A binder for this site on a DUF4326 domain-containing protein from Deinococcus faces a mixed chemical problem. Aromatic and aliphatic groups on the target's helices and loops lie beside charged side chains and exposed backbone. Covering nonpolar surface is favorable, but any polar group buried along with it needs a partner to replace the water it loses.

Target sequence: MTHRLLGTVEIGNVRTLVKERGKTYVYVGRGRAPDGLEHAHLGNPFVVGAGYAQGEAAAAFLPWLRTEYRRGAVIRRTLEDLARRVRAGEHLVLVCWCAPRPCHAEHLRSAVLGLAAQD

The starting binder, a nanobody of 119 residues: QVQLVESGGGLVQAGGSLRLSCAASGSLYDIAARGWYRQAPGKQRELVAAILGPDALMYADSVKGRFTISRDNAKNTVYLQMNSLKPGDTAVYYCNLILRSRYGFAHYWGQGTQVTVSS

Backbone model:
Amino acid sequence: MTHRLLGTVEIGNVRTLVKERGKTYVYVGRGRAPDGLEHAHLGNPFVVGAGYAQGEAAAAFLPWLRTEYRRGAVIRRTLEDLARRVRAGEHLVLVCWCAPRPCHAEHLRSAVLGLAAQD
Amino acid sequence: QVQLVESGGGLVQAGGSLRLSCAASGSLYDIAARGWYRQAPGKQRELVAAILGPDALMYADSVKGRFTISRDNAKNTVYLQMNSLKPGDTAVYYCNLILRSRYGFAHYWGQGTQVTVSS
């Protein structure tokens, strides 16, 4: 028996997304958020086709994200806010254009879940 | 309003060394990444080396141990030291700067500098 019920973090794709009751949808891509989605401003700066393959762009995102977090940027506050919502039991879906292909959203999911598990 | 000026390219025998420089000027207020890319004739542009955020480094597997990226932030300049050059390193080398914008990122590219490695 757990003393604490955390929320969840899933990854969705804008093109195939089917919204479910009880989940919060947060856009993590570049550009303007699709209709009605909350924008987290967590887009991947590394562009597929401009020197990066899909997996390479996602891989470059992780060390970049760690660096932004360490320096206390706005990205850090955003990740901490998402983690607080998960800790409070919220069910998040991080929405991008590239899942299930390798995607920066998986690094975001891991970061948010890791922060939410801290006590 | 951002300008990138590359220098240091040229012709060199296999096994030789070159050092590329890229000086940036203009409105450099929120740098997400800086780096070097290359494009051989008939090939896609590919990453060579990048500085992600303030200090994380990334290298293509083909250049690890031979190339070193560095920077001088006071001069807004990025360098690429290329040692043990091989004919396969022949390409136009481009400097890249990625700035954070409101909903995404702006990419700036230099004009390119030719590196030719003779066998």
């Amino acid at each position: 028996m757990t003393h604490r019920l955390l929320g969840t973090v899933e990854i969705g794709n804008v093109r195939t997304l089917v919204k479910e009751r009880g989940k919060t949808y947060v856009y993590v891509g570049r550009g303007r958020a699709p209709d009605g989605l909350e924008h987290a401003h967590l887009g991947n700066p590394f562009v597929v086709g401009a020197g990066y393959a899909q997996g390479e762009a996602a891989a470059a995102f992780l060390p970049w994200l760690r660096t932004e977090y360490r320096r206390g940027a706005v990205i850090r506050r955003t990740l901490e806010d998402l983690a607080r919502r998960v800790r409070a039991g919220e069910h998040l879906v991080l929405v991008c254009w590239c899942a299930p292909r390798p995607c920066h959203a998986e690094h975001l999911r891991s970061a948010v879940l890791g922060l939410a598990a801290q006590d | 309003q951002v300008q990138l000026v590359e220098s240091g390219g040229g012709l060199v025998q296999a096994g030789g060394s070159l050092r590329l420089s890229c000086a940036a000027s203009g409105s450099l207020y929120d740098i997400a990444a800086r780096g070097w890319y290359r494009q051989a004739p008939g090939k896609q542009r590919e990453l060579v080396a990048a500085i992600l955020g303030p200090d994380a480094l990334m290298y293509a597997d083909s250049v690890k141990g031979r190339f070193t990226i560095s920077r001088d932030n006071a001069k807004n300049t990025v360098y690429l030291q290329m040692n043990s050059l091989k004919p396969g390193d022949t390409a136009v080398y481009y400097c890249n700067l990625i700035l954070r914008s409101r909903y995404g990122f702006a990419h700036y590219w230099g004009q390119g500098t030719q590196v030719t490695v003779s066998s």

Residues are numbered sequentially along each chain, not by an antibody scheme. Every structure and every verdict on binding here is computed, not measured. Each step edits the best design so far, called the current lead.

## Step 1: M58V

Met58, in the binder's CDR2 loop, rests against Ala60 on a target helix. With M58V present, the binder's hold on the target is predicted to loosen. The variant cannot be placed reliably, so its contacts are unknown. The shorter, branched valine may fail to reach the helix.

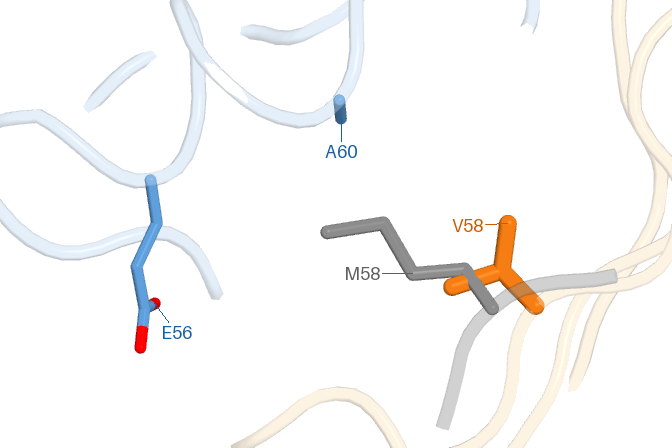
M58V near target Glu56 and Ala60, with the old side chain gray, the new one orange and target residues blue. Throughout, dashed lines are the polar contacts of just the one model drawn; a bond that most other predictions lack is treated as absent in the text.

## Step 2: L52Y

Leu52 of CDR2 sits among the target's Phe46, Pro63 and Trp64. The L52Y mutant looks like a step backward in predicted binding. No dependable pose emerges, but this nonpolar cluster plausibly suits a compact leucine better than a long ring tipped with a hydroxyl.

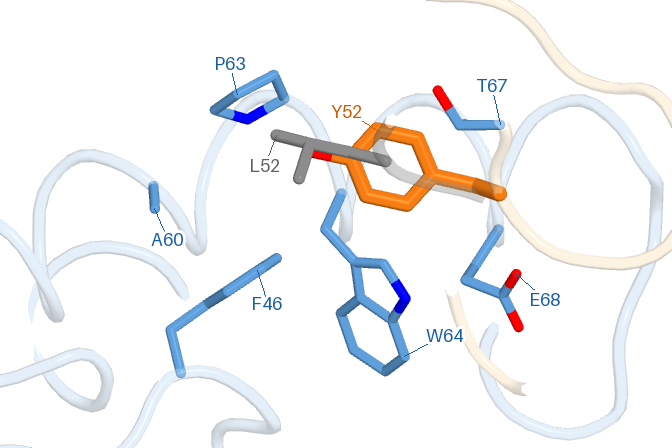
L52Y with target residues including Phe46, Pro63 and Trp64.

## Step 3: D55G

Asp55 of CDR2 forms a salt bridge with target Arg70. Judged against the current lead, the D55G variant's predicted hold is looser, and its placement is uncertain. Glycine removes the charge and makes the backbone more flexible, and either could be responsible.

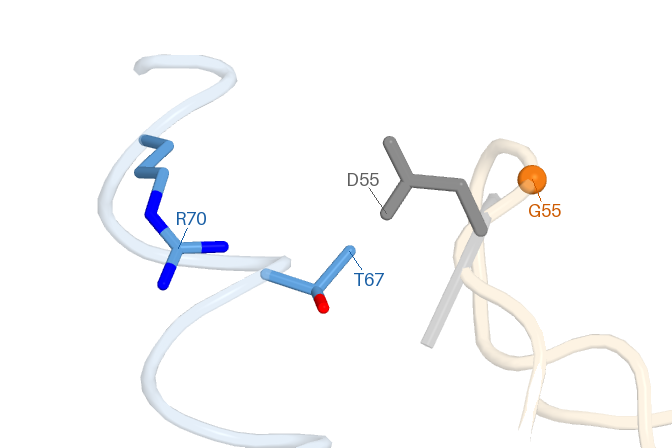
D55G beside target Thr67 and Arg70.

## Step 4: F105S

Phe105 of CDR3 lies against target Arg30, Gly43, Asn44, Pro45 and Trp64. F105S yields a binder predicted to be about equivalent to the current lead, and it is not kept.

The serine still touches target Pro45 and hydrogen-bonds to its backbone. Elsewhere, binder Ala32, Arg102 and His107 gain contacts, while binder Leu47 loses its links to target Gly51 and Tyr52. The gains and losses may roughly cancel.

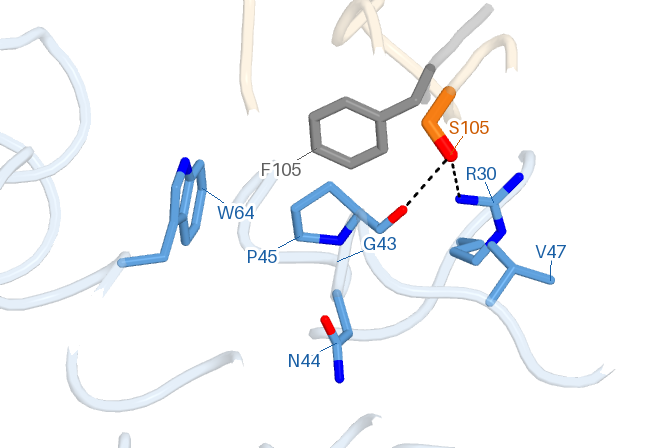
F105S with target residues including Arg30, Pro45 and Trp64.

## Step 5: D30G+G53F

Asp30 of CDR1 grazes target Arg71, and Gly53 of CDR2 lightly brushes target Trp64, Thr67 and Glu68. With D30G+G53F present, the hold is expected to loosen. The model settles on no clear pose. A phenyl ring may crowd the helix where glycine fitted, but the two edits cannot be separated.

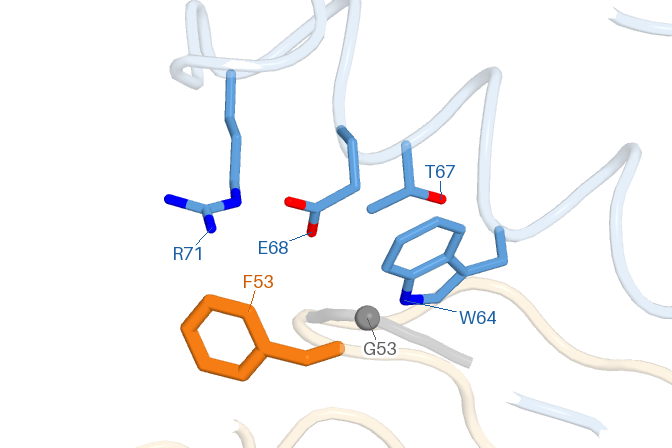
G53F near target Trp64, Thr67, Glu68 and Arg71.

## Step 6: R100L+Y103L

In CDR3, Arg100 only skims target Trp64 and Ile75. Binder Tyr103 contacts target Gly31, His39 and His41, and its backbone hydrogen-bonds to that of Gly31. In the prediction, the R100L+Y103L mutant looks like a setback. Its contacts are uncertain, and losing the charge, the ring or both could be the cause. The starting design remains the current lead.

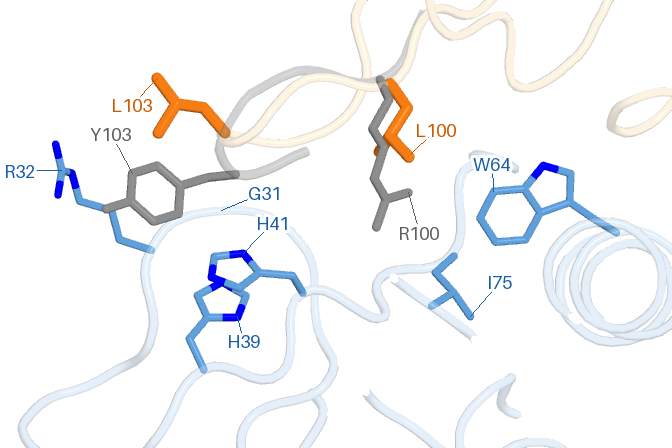
R100L+Y103L laid onto the earlier design's pose, near target Gly31, His39, His41, Trp64 and Ile75.

## Step 7: M58F

This edit puts an aromatic ring in place of binder Met58, whose partner is target Ala60. Judged against the current lead, the M58F variant's predicted hold is far firmer, and it becomes the current lead.

Phe58 spreads across target Glu56, Ala59 and Ala60, and the whole binder shifts. In its framework, Tyr37 leaves target Gly51 and Tyr52 for Val48, Leu47 gains target Phe46, and the binder's own Ala60 meets target Glu56. Small alanines leave a helix face open, and a broad, rigid ring probably covers it better than methionine or valine can.

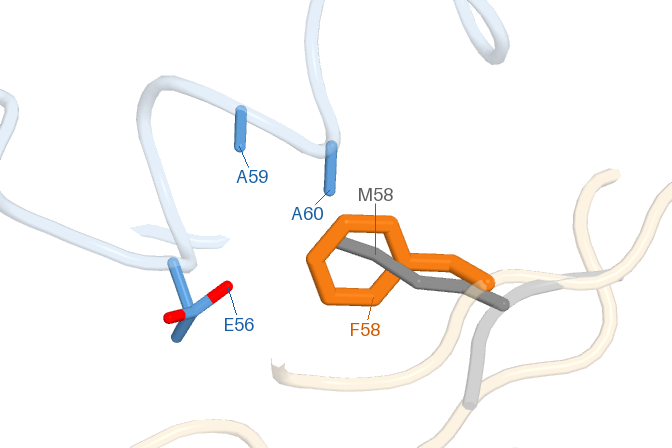
M58F against target Glu56, Ala59 and Ala60.

## Step 8: A32Y+R100Y

In the shifted pose, Ala32 of CDR1 just reaches target Trp64. Binder Arg100 now forms a salt bridge with target Glu68 and also lies against the like-charged Arg71. A32Y+R100Y yields a far looser binder by prediction, with no trustworthy pose. Tyrosine cannot keep the salt bridge and may be too large for position 32, so either edit could do the damage.

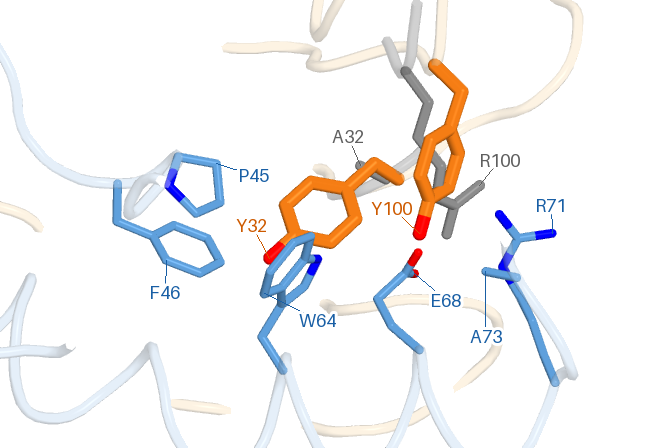
A32Y+R100Y laid onto the earlier design's pose, near target Trp64, Glu68 and Arg71.

## Step 9: A32W+R100H

The same binder residues change again, Ala32 beside target Trp64 and Arg100 paired with target Glu68. With A32W+R100H present, the hold is predicted to loosen sharply, and the pose is again unresolved. Tryptophan is bulkier still, while histidine is shorter than arginine and mostly neutral, so the same explanations remain plausible and entangled.

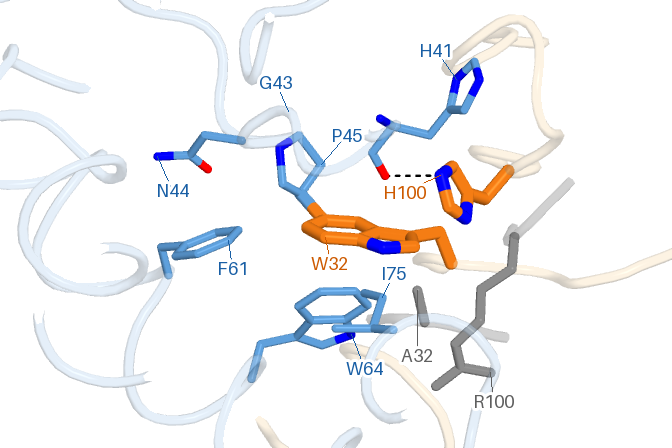
A32W+R100H with target residues including Pro45, Trp64 and Ile75.

## Step 10: F58M+S101R

Binder Phe58 covers target Glu56, Ala59 and Ala60, whereas Ser101 of CDR3 has no consistent partner. The F58M+S101R mutant looks like a large step backward in computed binding.

Met58 touches only target Ala60, and Arg101 finds no lasting contact. The pose shifts, with binder Tyr37 returning to target Gly51 and Tyr52. Because this mirrors step 7, where position 58 changes alone, the missing ring is the likely cause, although a cost from S101R is not excluded.

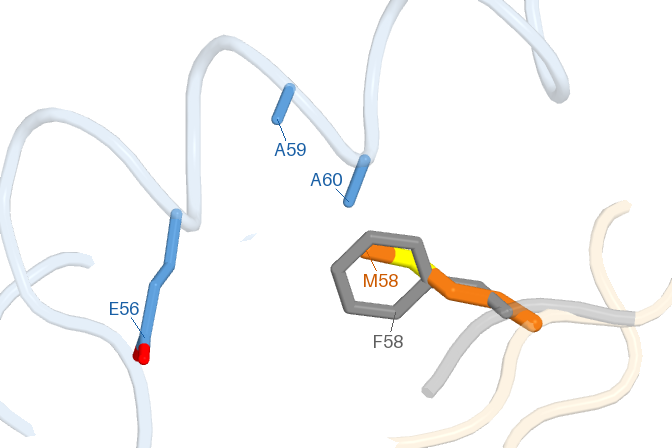
F58M beside target Glu56, Ala59 and Ala60.

## Step 11: F58R

Here a positive side chain replaces the binder's ring on target Glu56, Ala59 and Ala60. Judged against the current lead, the F58R variant's modelled hold is far looser. One might expect arginine to pair with the glutamate, but no reliable pose supports that. This patch appears to favor flat, nonpolar coverage over a flexible charge.

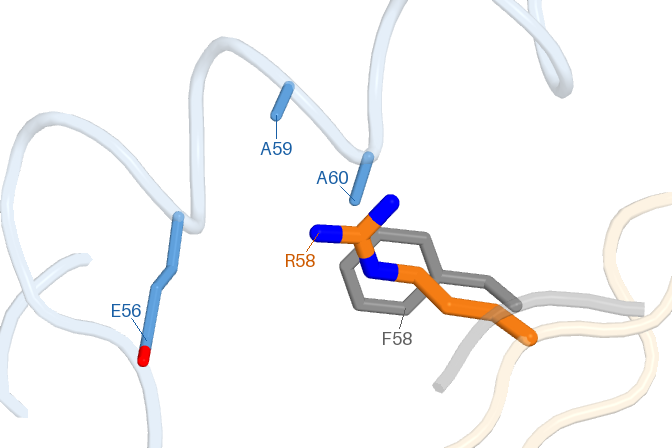
F58R near target Glu56, Ala59 and Ala60.

## Step 12: A32S

Binder Ala32 makes only glancing contact with target Trp64, and serine adds a hydroxyl to it. A32S yields a binder predicted to be tighter, and it joins M58F in the current lead.

Ser32 hydrogen-bonds to target Trp64 and Glu68, and binder Phe105 gains contact with target Ile75. A hydroxyl can accept a hydrogen bond from an indole NH while donating one to a carboxylate, so serine probably satisfies both neighbors with little added bulk.

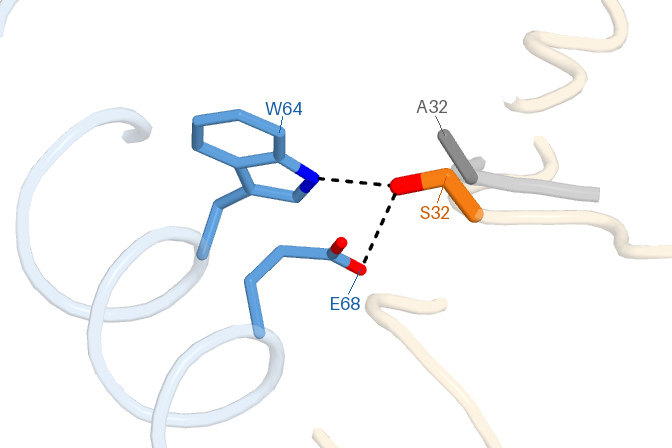
A32S beside target Trp64 and Glu68.

## Step 13: L52Y+F58I

Binder Leu52 nestles against target Phe46, Pro63 and Trp64, while binder Phe58 lies over target Glu56, Ala59 and Ala60. With L52Y+F58I present, the hold is expected to loosen greatly, and no credible placement results. L52Y is already unfavorable alone in step 2, and isoleucine branches like the valine of step 1, so both may contribute.

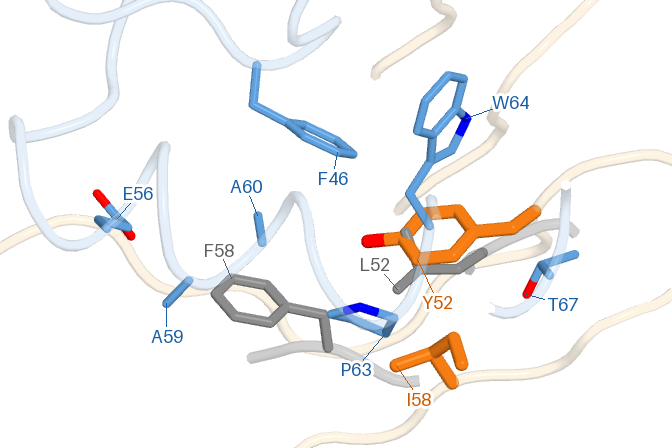
L52Y+F58I with target residues including Phe46, Glu56, Ala60, Pro63 and Trp64.

## Step 14: R102Q

Arg102 of CDR3 has no persistent contact with the target. Honestly, the R102Q mutant looks like a wash in the prediction, and the current lead stays. Glutamine finds no partner either, which suggests that this side chain and its charge matter little here.

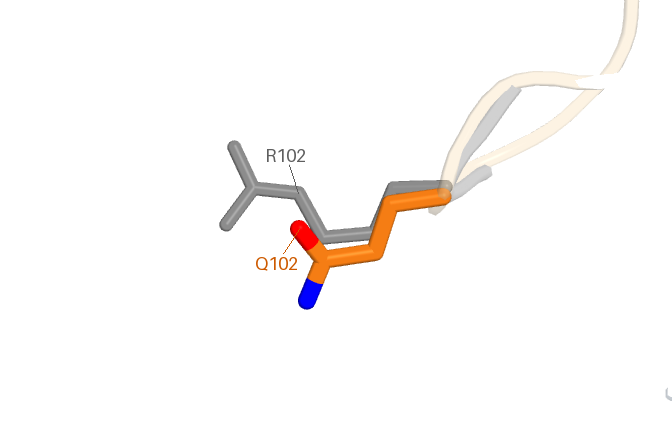
R102Q, with no target residue close enough to be drawn.

## Step 15: S32R

Binder Ser32 hydrogen-bonds to target Trp64 and Glu68. Judged against the current lead, the S32R variant's predicted hold is looser.

Arg32 forms a salt bridge with target Glu68, but binder Arg100 loses its own bridge to that residue. The new charge also sits near target Arg71, the hydrogen bond to Trp64 is gone, and binder Ala33 and Leu47 lose some packing. Arginine seems merely to take over an existing partner while adding repulsion.

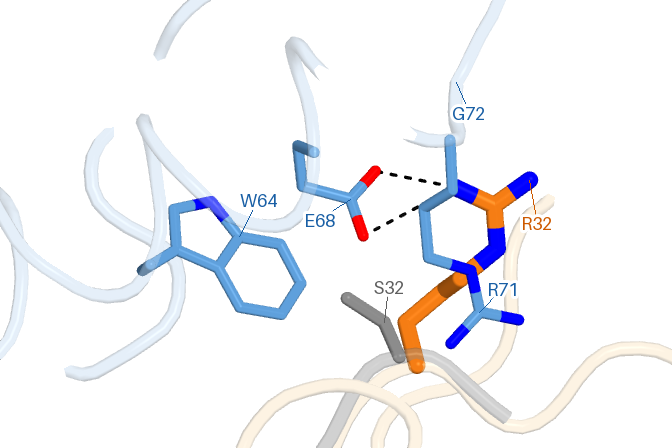
S32R near target Trp64, Glu68, Arg71 and Gly72.

## Step 16: S32F+F105Y

Binder Ser32 links target Trp64 and Glu68, and binder Phe105 rests on target Trp64 and Ile75. S32F+F105Y yields a binder computed to be far looser.

Phe32 lies against target Trp64, Thr67 and Glu68 without serine's hydrogen bonds. Tyr105 touches target Pro45 and Trp64 and hydrogen-bonds to Glu68, but leaves Ile75. Among other changes, binder Asp30 loses a salt bridge to target Arg71, and binder Glu46 approaches the like-charged target Glu56. Bulk at position 32 is a recurring suspect, though neither edit is isolated here.

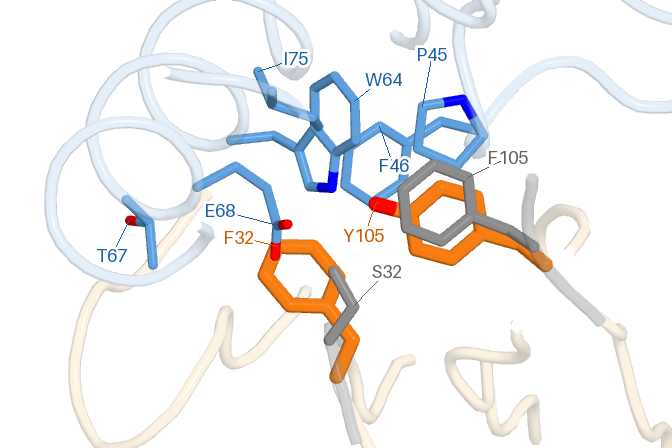
S32F+F105Y with target residues including Pro45, Trp64, Glu68 and Ile75.

## Step 17: Y103T

Binder Tyr103 now leans on target His41 and shares a backbone hydrogen bond with it. With Y103T present, the predicted hold stays about the same, and the edit is not kept. Threonine gives up the packing but retains the hydrogen bond, so the ring apparently adds little in this pose.

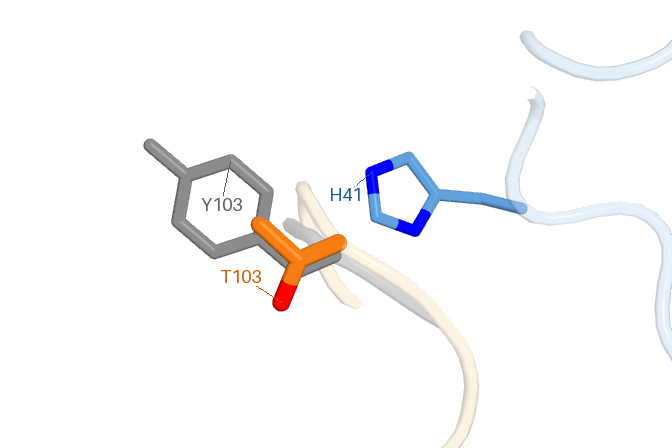
Y103T beside target His41.

## Step 18: Y103Q

Glutamine next replaces the same binder tyrosine against target His41. The Y103Q mutant looks like another draw in computed binding, leaving the current lead unchanged. Gln103 scarcely reaches the histidine and lacks the backbone hydrogen bond, so even that bond seems dispensable.

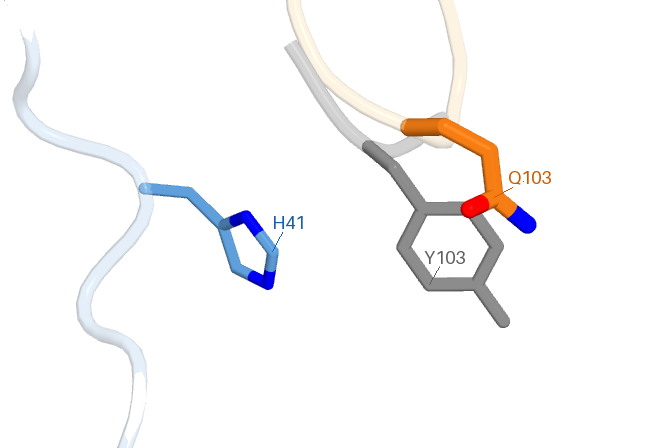
Y103Q beside target His41.

## Step 19: Y103H+H107R

Binder Tyr103 contacts target His41, while His107 of CDR3 touches target Pro45 and hydrogen-bonds to its backbone. Judged against the current lead, the Y103H+H107R variant's predicted hold is firmer, and both edits are kept.

His103 retains the backbone hydrogen bond to target His41. Arg107 still rests on target Pro45 and hydrogen-bonds to the backbone of both Pro45 and Val47, despite lying near target Arg30. Binder Tyr37 also gains a hydrogen bond to the backbone of target Phe46. Arginine's reach and multiple donors suit exposed loop carbonyls, which offers a plausible explanation, but neither edit is tested alone and the gain belongs to the pair.

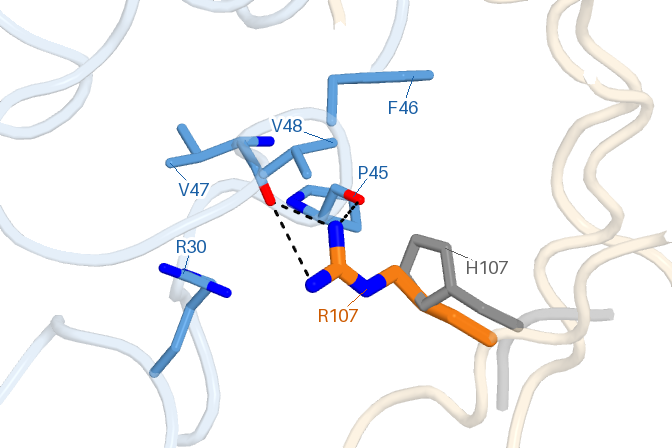
H107R near target Arg30, Pro45, Phe46, Val47 and Val48.

## What this target wants

The best design carries A32S+M58F+Y103H+H107R. It is predicted to bind far better than the starting nanobody, and its interface is modelled with confidence.

Final sequence: QVQLVESGGGLVQAGGSLRLSCAASGSLYDISARGWYRQAPGKQRELVAAILGPDALFYADSVKGRFTISRDNAKNTVYLQMNSLKPGDTAVYYCNLILRSRHGFARYWGQGTQVTVSS

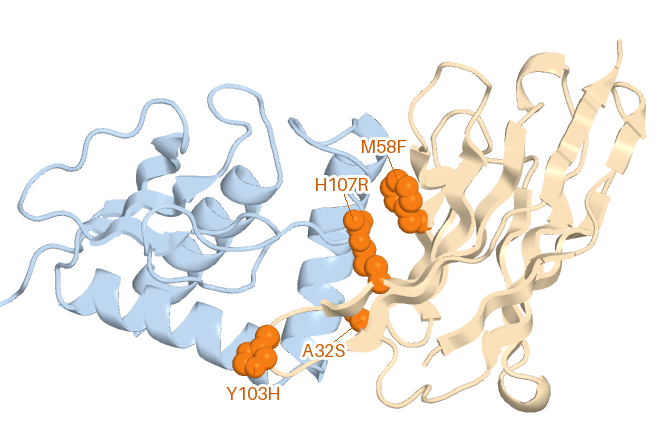
The whole final complex, with the target pale blue, the binder pale orange and the side chains that differ from the start as orange spheres.

The predictions favor a binder that covers the target's nonpolar surface with closely fitting side chains. The clearest preference is phenylalanine at binder position 58, lying over target Glu56, Ala59 and Ala60. Leucine suits position 52, against target Phe46, Pro63 and Trp64. Binder Ala33 and Ile98, with framework residues Tyr37, Arg45, Leu47 and Trp109, cover the target loop from Pro45 to Val48, although no edit tests them. Binder Phe105 contacts target Trp64 and Ile75, but serine does about as well in the earlier pose.

Around this core, the predictions favor well-placed polar groups: a small hydroxyl at position 32 for target Trp64 and Glu68 and, on the weaker evidence of paired edits, arginine at 100 for target Glu68 and at 107 for the target's loop backbone. Binder positions 102 and 103 look tolerant in the final pose.

The predictions argue against branched or positively charged replacements at 58, tyrosine at 52, large side chains at 32 and, at least in the starting pose, glycine at 55. They also discourage adding a charge that competes for a partner the binder already has.